# Mutating a nanobody against an acyl carrier protein

The surface this nanobody covers is made of short helical stretches and neighboring loops, mixing hydrophobic side chains with polar and charged ones. It belongs to an acyl carrier protein from Myxococcia.

Target sequence: MHTDEQIITLFKEAVKEVDTGTKVGDVTMATELSSLGLDSVMTMEVIGVMEEKLNIRFPDEDLATIKRMGDLAGLVRKLS

Starting nanobody: EVQLVESGGGLVQAGGSLRLSCVASGISSSLVAMAWYRQPPGNERDWVATIFLPIPSYADSVKGRFTVSRDNAKNTLYLQMNSLEPEDTATYYCWDYKRKIWGQGTLVTVSS

In silico complex, binder last:
């Protein structure tokens, strides 16, 4: 069970694990993932770290629909 | 099983454009994490572009000239290549990160 704030914190921790030099700034549920300054390789690694930390596997069909943090948060809550 | 088939390669003059396609077949599945690589003659395979979620990324040598995109309804990955240069000459491969499969490649030759 995860709150919006906990999911954002996990995301930011995952970003730091992937690249300590990358800062994502303020993130809300409305934030589009494409606006965070992460390239696609970093984003893929971030998702992988989140899967490991949460002990879940995101289905491809669900990942393909994600555009904003809220979509990711909803998927995390659905699977955990 | 799932297969990747590239097409759209050919001979083009420097400054020209080509659009490559990579069609995933075998099963109706979403293309989530896909890339284009290229292998110049006698060299290693080099990363060109990746798309994950709605987010693309590009090698510095192709930024501003190449655009990766996908059409999930058609299970197709695209690479739009503009302002082609002779050093872009290579066999271009698509790569599926999750399934860890390569296509067979499509040859692009850019003449000066």
């Amino acid at each position: 069970m995860h709150t919006d704030e906990q999911i954002i914190t996990l995301f930011k921790e995952a970003v730091k694990e992937v690249d300590t030099g990358t800062k994502v700034g303020d993130v809300t549920m409305a934030t589009e993932l494409s606006s965070l300054g992460l390239d696609s390789v970093m984003t893929m690694e971030v998702i992988g770290v989140m899967e490991e930390k949460l002990n879940i596997r995101f289905p491809d069909e669900d990942l393909a629909t994600i555009k904003r943090m809220g979509d990711l948060a909803g998927l995390v809550r659905k699977l955990s | 099983e799932v297969q990747l088939v590239e097409s759209g390669g050919g001979l083009v003059q420097a400054g020209g454009s080509l659009r490559l396609s990579c069609v995933a077949s075998g099963i109706s599945s979403s293309l989530v994490a896909m890339a284009w690589y290229r292998q110049p003659p006698g060299n290693e395979r080099d990363w060109v572009a990746t798309i994950f979620l709605p987010i693309p990324s590009y090698a510095d040598s192709v930024k501003g000239r190449f655009t990766v995109s996908r059409d999930n309804a058609k299970n197709t990955l695209y690479l739009q290549m503009n302002s082609l240069e002779p050093e872009d000459t290579a066999t271009y491969y698509c790569w599926d990160y999750k399934r860890k499969i390569w296509g067979q490649g499509t040859l692009v030759t850019v003449s000066s």

Every structure and outcome here is a computed prediction, not a laboratory measurement. Numbering runs sequentially along each chain rather than by an antibody scheme, and residues belong to the nanobody unless marked as the target's. The starting design, whose placement on the target is uncertain, is the first lead.

## 1. L53Y/S57R

How does L53Y/S57R stack up against the current lead on predicted binding? Behind it. Both CDR2 side chains grow, but neither design docks reliably, so contacts cannot explain the difference.

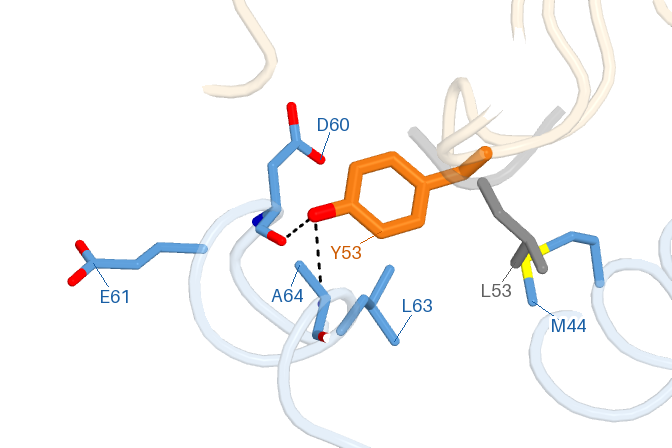
L53Y near target M44, L63 and A64, with the old binder laid onto the new pose (old side chain gray, new orange, target residues blue). Throughout, dashed lines are the polar contacts of just the one model drawn; the discussion ignores those that don't recur across predictions.

## 2. V32Y/S57R

Does V32Y/S57R help or hurt modelled binding? It hurts. With a bulky aromatic in CDR1 and arginine in CDR2, the pose remains unresolved, and neither mutation can be singled out.

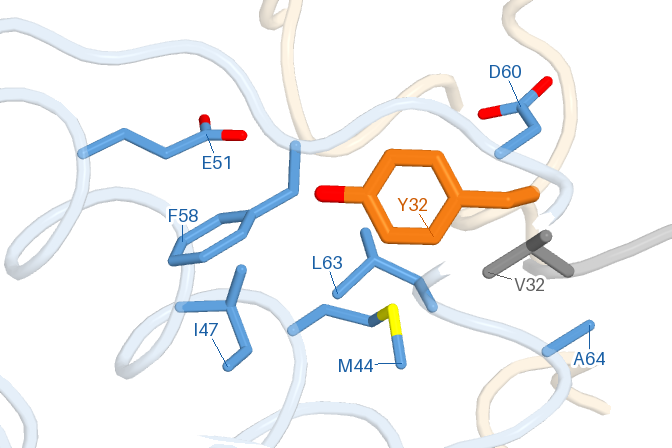
V32Y near target I47, D60, L63 and A64.

## 3. K98S

Is K98S likely to strengthen binding? Yes, that is the prediction. A credible pose appears, with CDR3's S98 hydrogen bonding to target D60. The short hydroxyl side chain may settle against this carboxylate more readily than flexible lysine. This variant becomes the current lead.

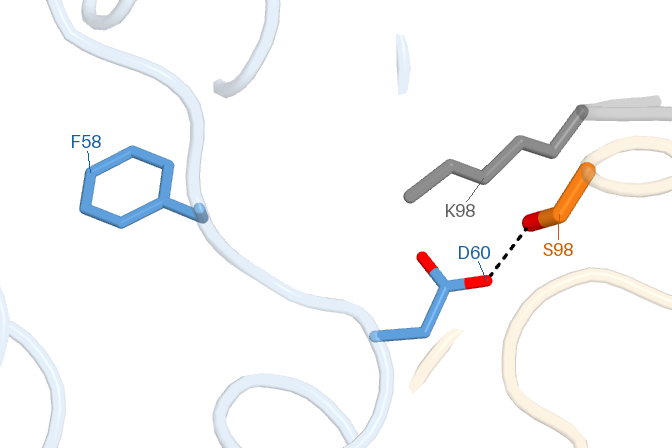
K98S near target F58 and D60.

## 4. Y97F

What does Y97F do to predicted affinity? It leaves it about unchanged. Either ring at this CDR3 position rests against target M44, suggesting that the hydroxyl contributes little. The current lead keeps Y97.

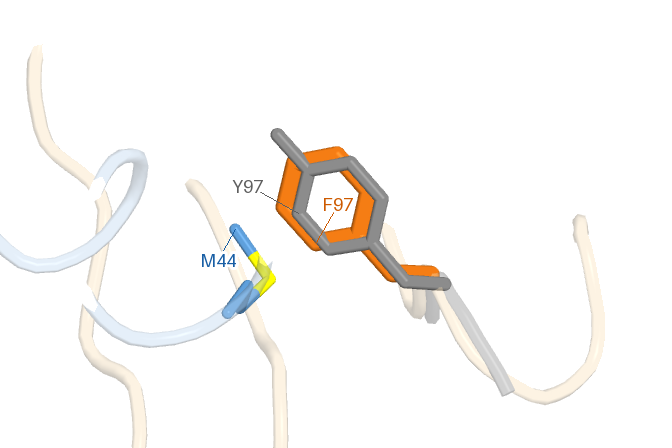
Y97F beside target M44.

## 5. S57T/S98K

Does S57T/S98K leave binding intact? No, it is predicted to impair it. In the current lead, S57 touches target D39 and hydrogen bonds with both the side chain and backbone of target S40, while S98 bonds to target D60. The variant has no dependable pose. Restoring lysine could account for that alone, so threonine's effect is unknown.

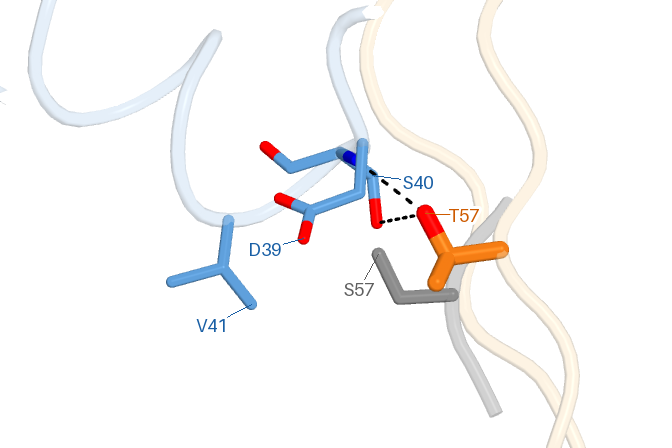
S57T near target D39, S40 and V41.

## 6. S30P/T50H

Where does S30P/T50H stand against the current lead? Ahead of it in predicted binding. In CDR1, S30 only grazes target D60 and A64, whereas proline's ring lies against both and target E61. In CDR2, H50 keeps threonine's backbone hydrogen bond to target S40, adds a side-chain one, and packs against target S40, V41 and M44. Either fuller fit could explain the gain, and both mutations carry forward.

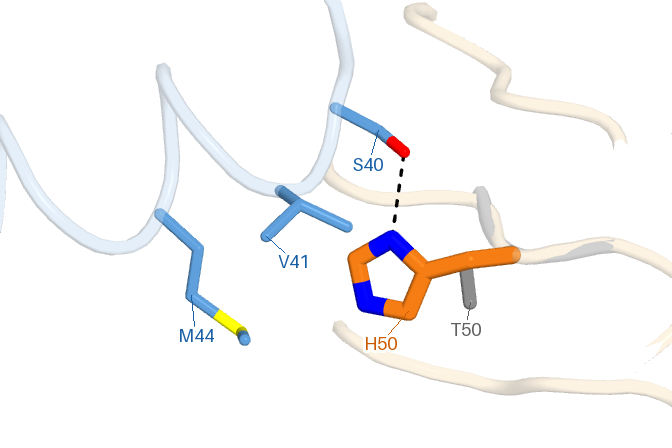
T50H near target S40, V41 and M44.

## 7. P54D/S98R

Does P54D/S98R help or hurt? It helps, by prediction. CDR2's P54 merely brushes target I66, while D54 forms a salt bridge with target K67. R98 replaces serine's hydrogen bond to target D60 with a salt bridge and packing, and bonds to the backbone of target F58, though it nears the like charge of target R57. Since lysine fares poorly here, arginine's broad hydrogen-bonding head may matter beyond its charge. Both mutations join the current lead, with the credit undivided.

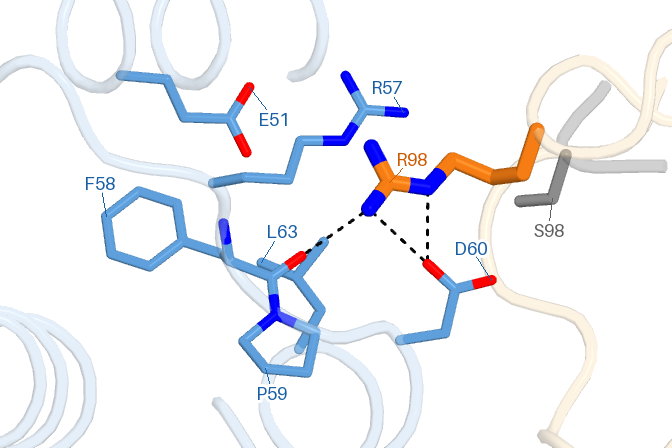
S98R near target E51, R57, F58 and D60.

## 8. V32S/L53E

Is V32S/L53E expected to strengthen binding? No, it probably weakens it greatly. V32 lies against target D60 and L63, and L53 against target L63 and I66. With the replacements, the pose becomes uncertain. Polar and charged groups plausibly suit this largely greasy patch badly.

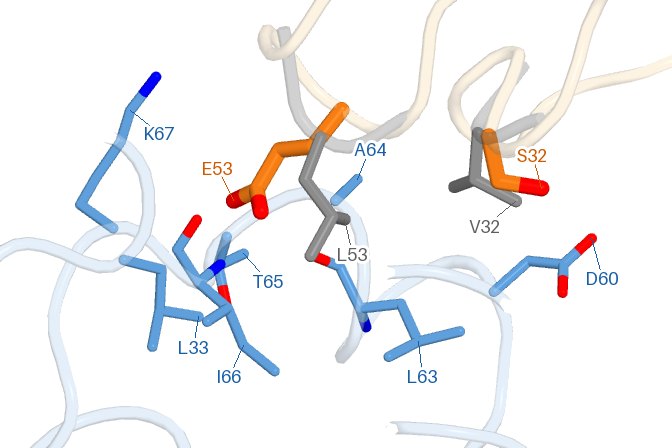
V32S/L53E near target D60, L63 and I66, with the variant laid onto the earlier pose.

## 9. I55M

What does I55M do to modelled affinity? It raises it. In CDR2, methionine retains isoleucine's packing on target S34, S40 and T43, gives up target L33 and D39, and bonds through its backbone to target S40.

Elsewhere, A33 meets target M44 and R98 gains a salt bridge with target E51. Lost are D54's salt bridge, H50's backbone bond to target S40, and S57's touch on target D39. The flexible, unbranched side chain may let the whole interface reseat. M55 is kept.

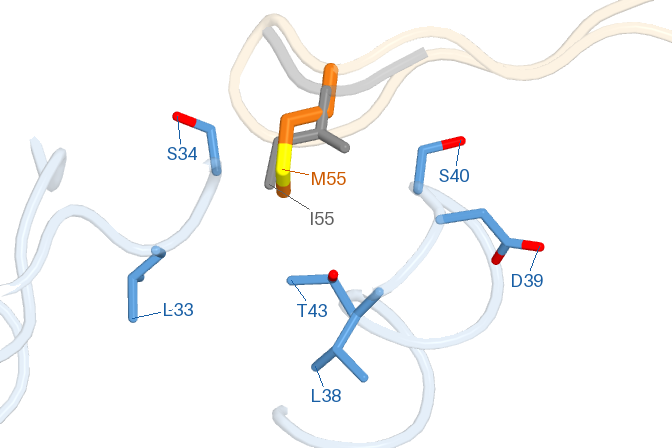
I55M near target S34, S40 and T43.

## 10. F52L/S57R

Does binding survive F52L/S57R intact? No, the prediction is far worse. CDR2's F52 spans target S40, T43, M44 and I47, and S57 hydrogen bonds with target S40. The variant cannot be placed reliably. Leucine may cover too little of the helix, arginine may crowd it, or both.

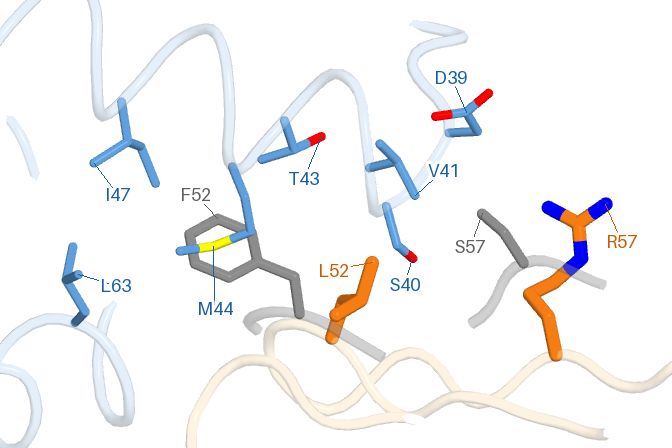
F52L/S57R near target S40, T43, M44 and I47.

## 11. P30A/S57G

How does P30A/S57G compare with the current lead on predicted binding? Far behind it. Alanine only skims target D60, E61 and A64, where proline sits snugly, and glycine loses serine's hydrogen bonds with target S40. H50 also stops packing on target S40 and M44, and L53 leaves target I66. A new salt bridge from R99 to target D60 evidently cannot compensate.

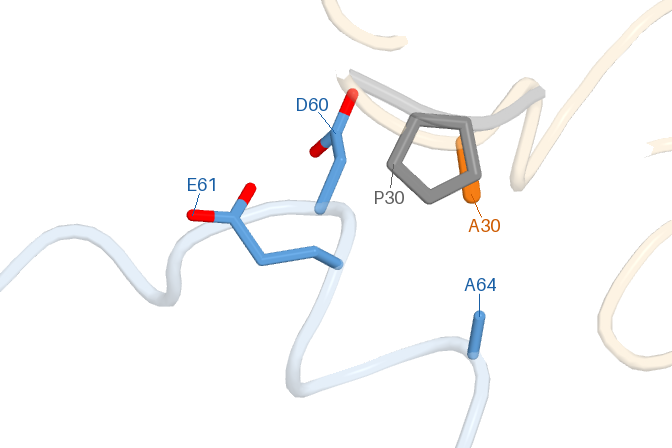
P30A near target D60, E61 and A64.

## 12. H50V/I51R

Does H50V/I51R help or hurt predicted binding? It hurts badly. Valine keeps only histidine's contact with target V41, losing target M44 and the packing and hydrogen bond at target S40. In CDR2, I51 grazes target S40, while R51 finds no steady partner. L53 leaves target I66, though R98 packs on target R57 and R99 pairs with target D60. Losing histidine is a plausible cause, but R51 could also disturb the loop.

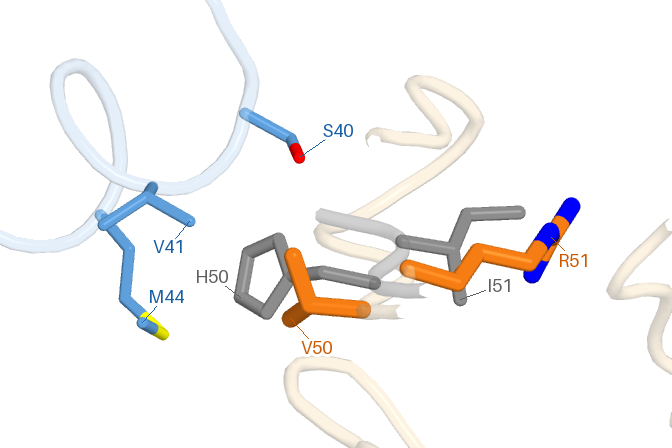
H50V/I51R near target S40, V41 and M44.

## 13. V32R

Is V32R likely to strengthen binding? No, a large loss is predicted. Valine fits against target D60 and A64, and arginine leaves no trustworthy pose. Despite the nearby acid, the space seems too tight for a long, charged side chain.

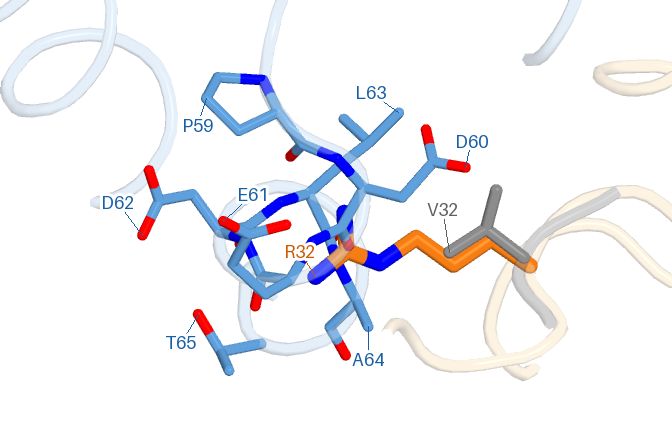
V32R near target D60, L63 and A64, with the variant laid onto the earlier pose.

## 14. L53P

What does L53P do to expected affinity? Very little. Proline trades leucine's contacts with target L63 and I66 for target A64, and F52 loses its packing on target S40. Another nonpolar contact apparently suffices. L53 stays.

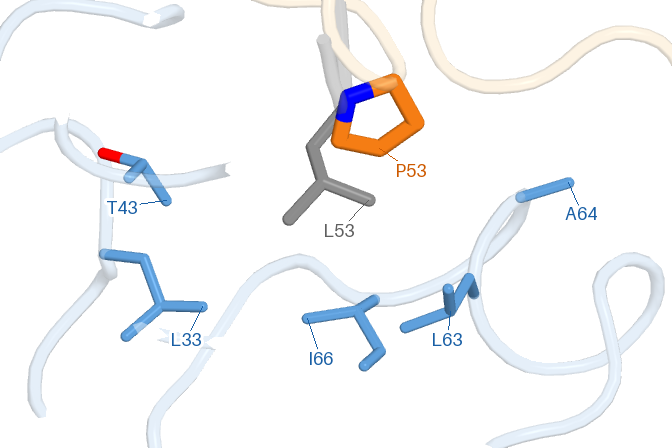
L53P near target L63, A64 and I66.

## 15. V32T/Y97S

Does V32T/Y97S leave binding intact? No, it is predicted to impair it severely. Threonine keeps valine's contacts with target D60 and A64, but serine hardly reaches target M44, where tyrosine packs. H50 regains its backbone bond to target S40, while L53 leaves target I66 and R98 stops packing on target D60. The missing ring is the likelier cause, though threonine's polarity may contribute.

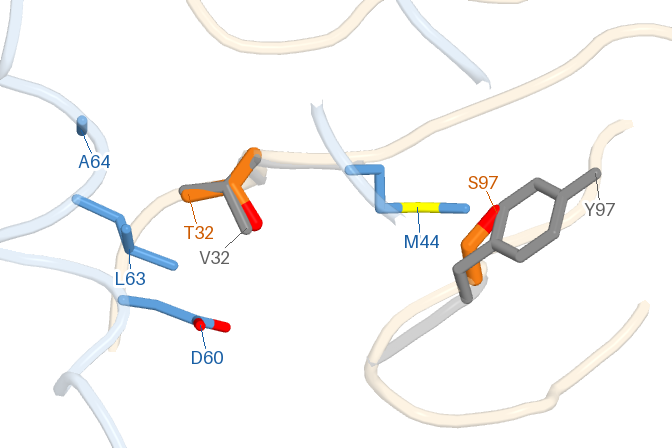
V32T/Y97S near target M44, D60 and A64.

## 16. S28T/P56Q

How does S28T/P56Q stack up on modelled binding? Ahead of the current lead. Neither residue at CDR1 position 28 holds a steady target contact, and CDR2's Q56, like proline, only brushes target S40. Their own contacts do not explain the gain, although H50 recovers its backbone hydrogen bond to target S40. Both mutations are kept.

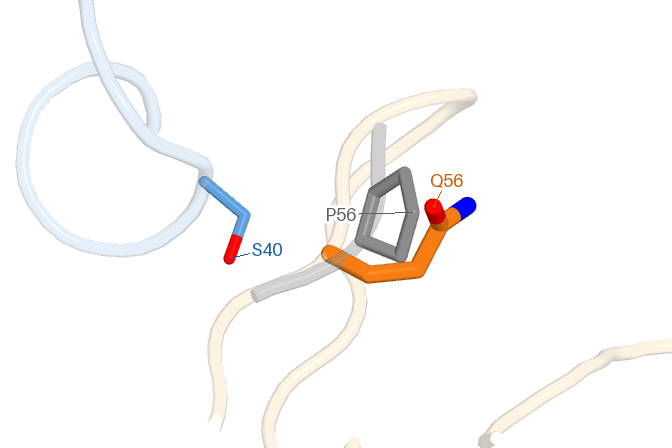
P56Q beside target S40.

## What this target wants

The best design carries S28T/S30P/T50H/P54D/I55M/P56Q/K98R. It has a confidently modelled interface and is predicted to bind far better than the start.

Final nanobody: EVQLVESGGGLVQAGGSLRLSCVASGITSPLVAMAWYRQPPGNERDWVAHIFLDMQSYADSVKGRFTVSRDNAKNTLYLQMNSLEPEDTATYYCWDYRRKIWGQGTLVTVSS

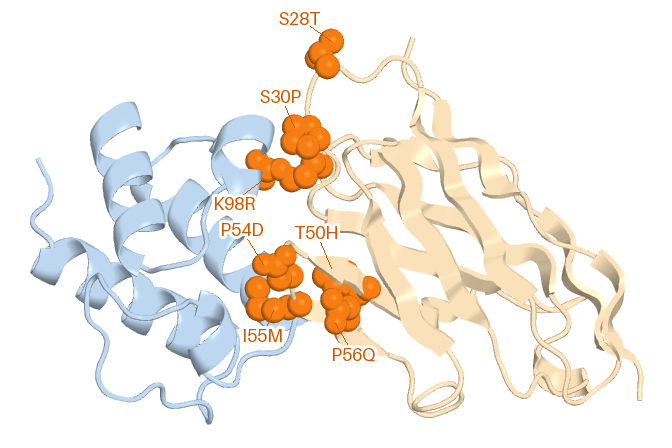
The final complex, with the target pale blue, the binder pale orange and side chains that differ from the start as orange spheres.

The predictions favor surrounding target S40 with hydrogen-bonding partners, H50 and a small S57, with flexible M55 packed alongside. Around target M44 they favor rings: H50, F52, and tyrosine or phenylalanine at 97. Near target D60 and A64 they favor compact, nonpolar P30 and V32, with leucine or proline nearby at 53. Arginine at 98 supplies the salt bridges to target E51 and D60.

They disfavor arginine at 32 and lysine at 98. Variants that shrink the rings, replace S57 or put polar groups at 32 or 53 also fare worse, though those mutations come in pairs and their individual costs remain uncertain.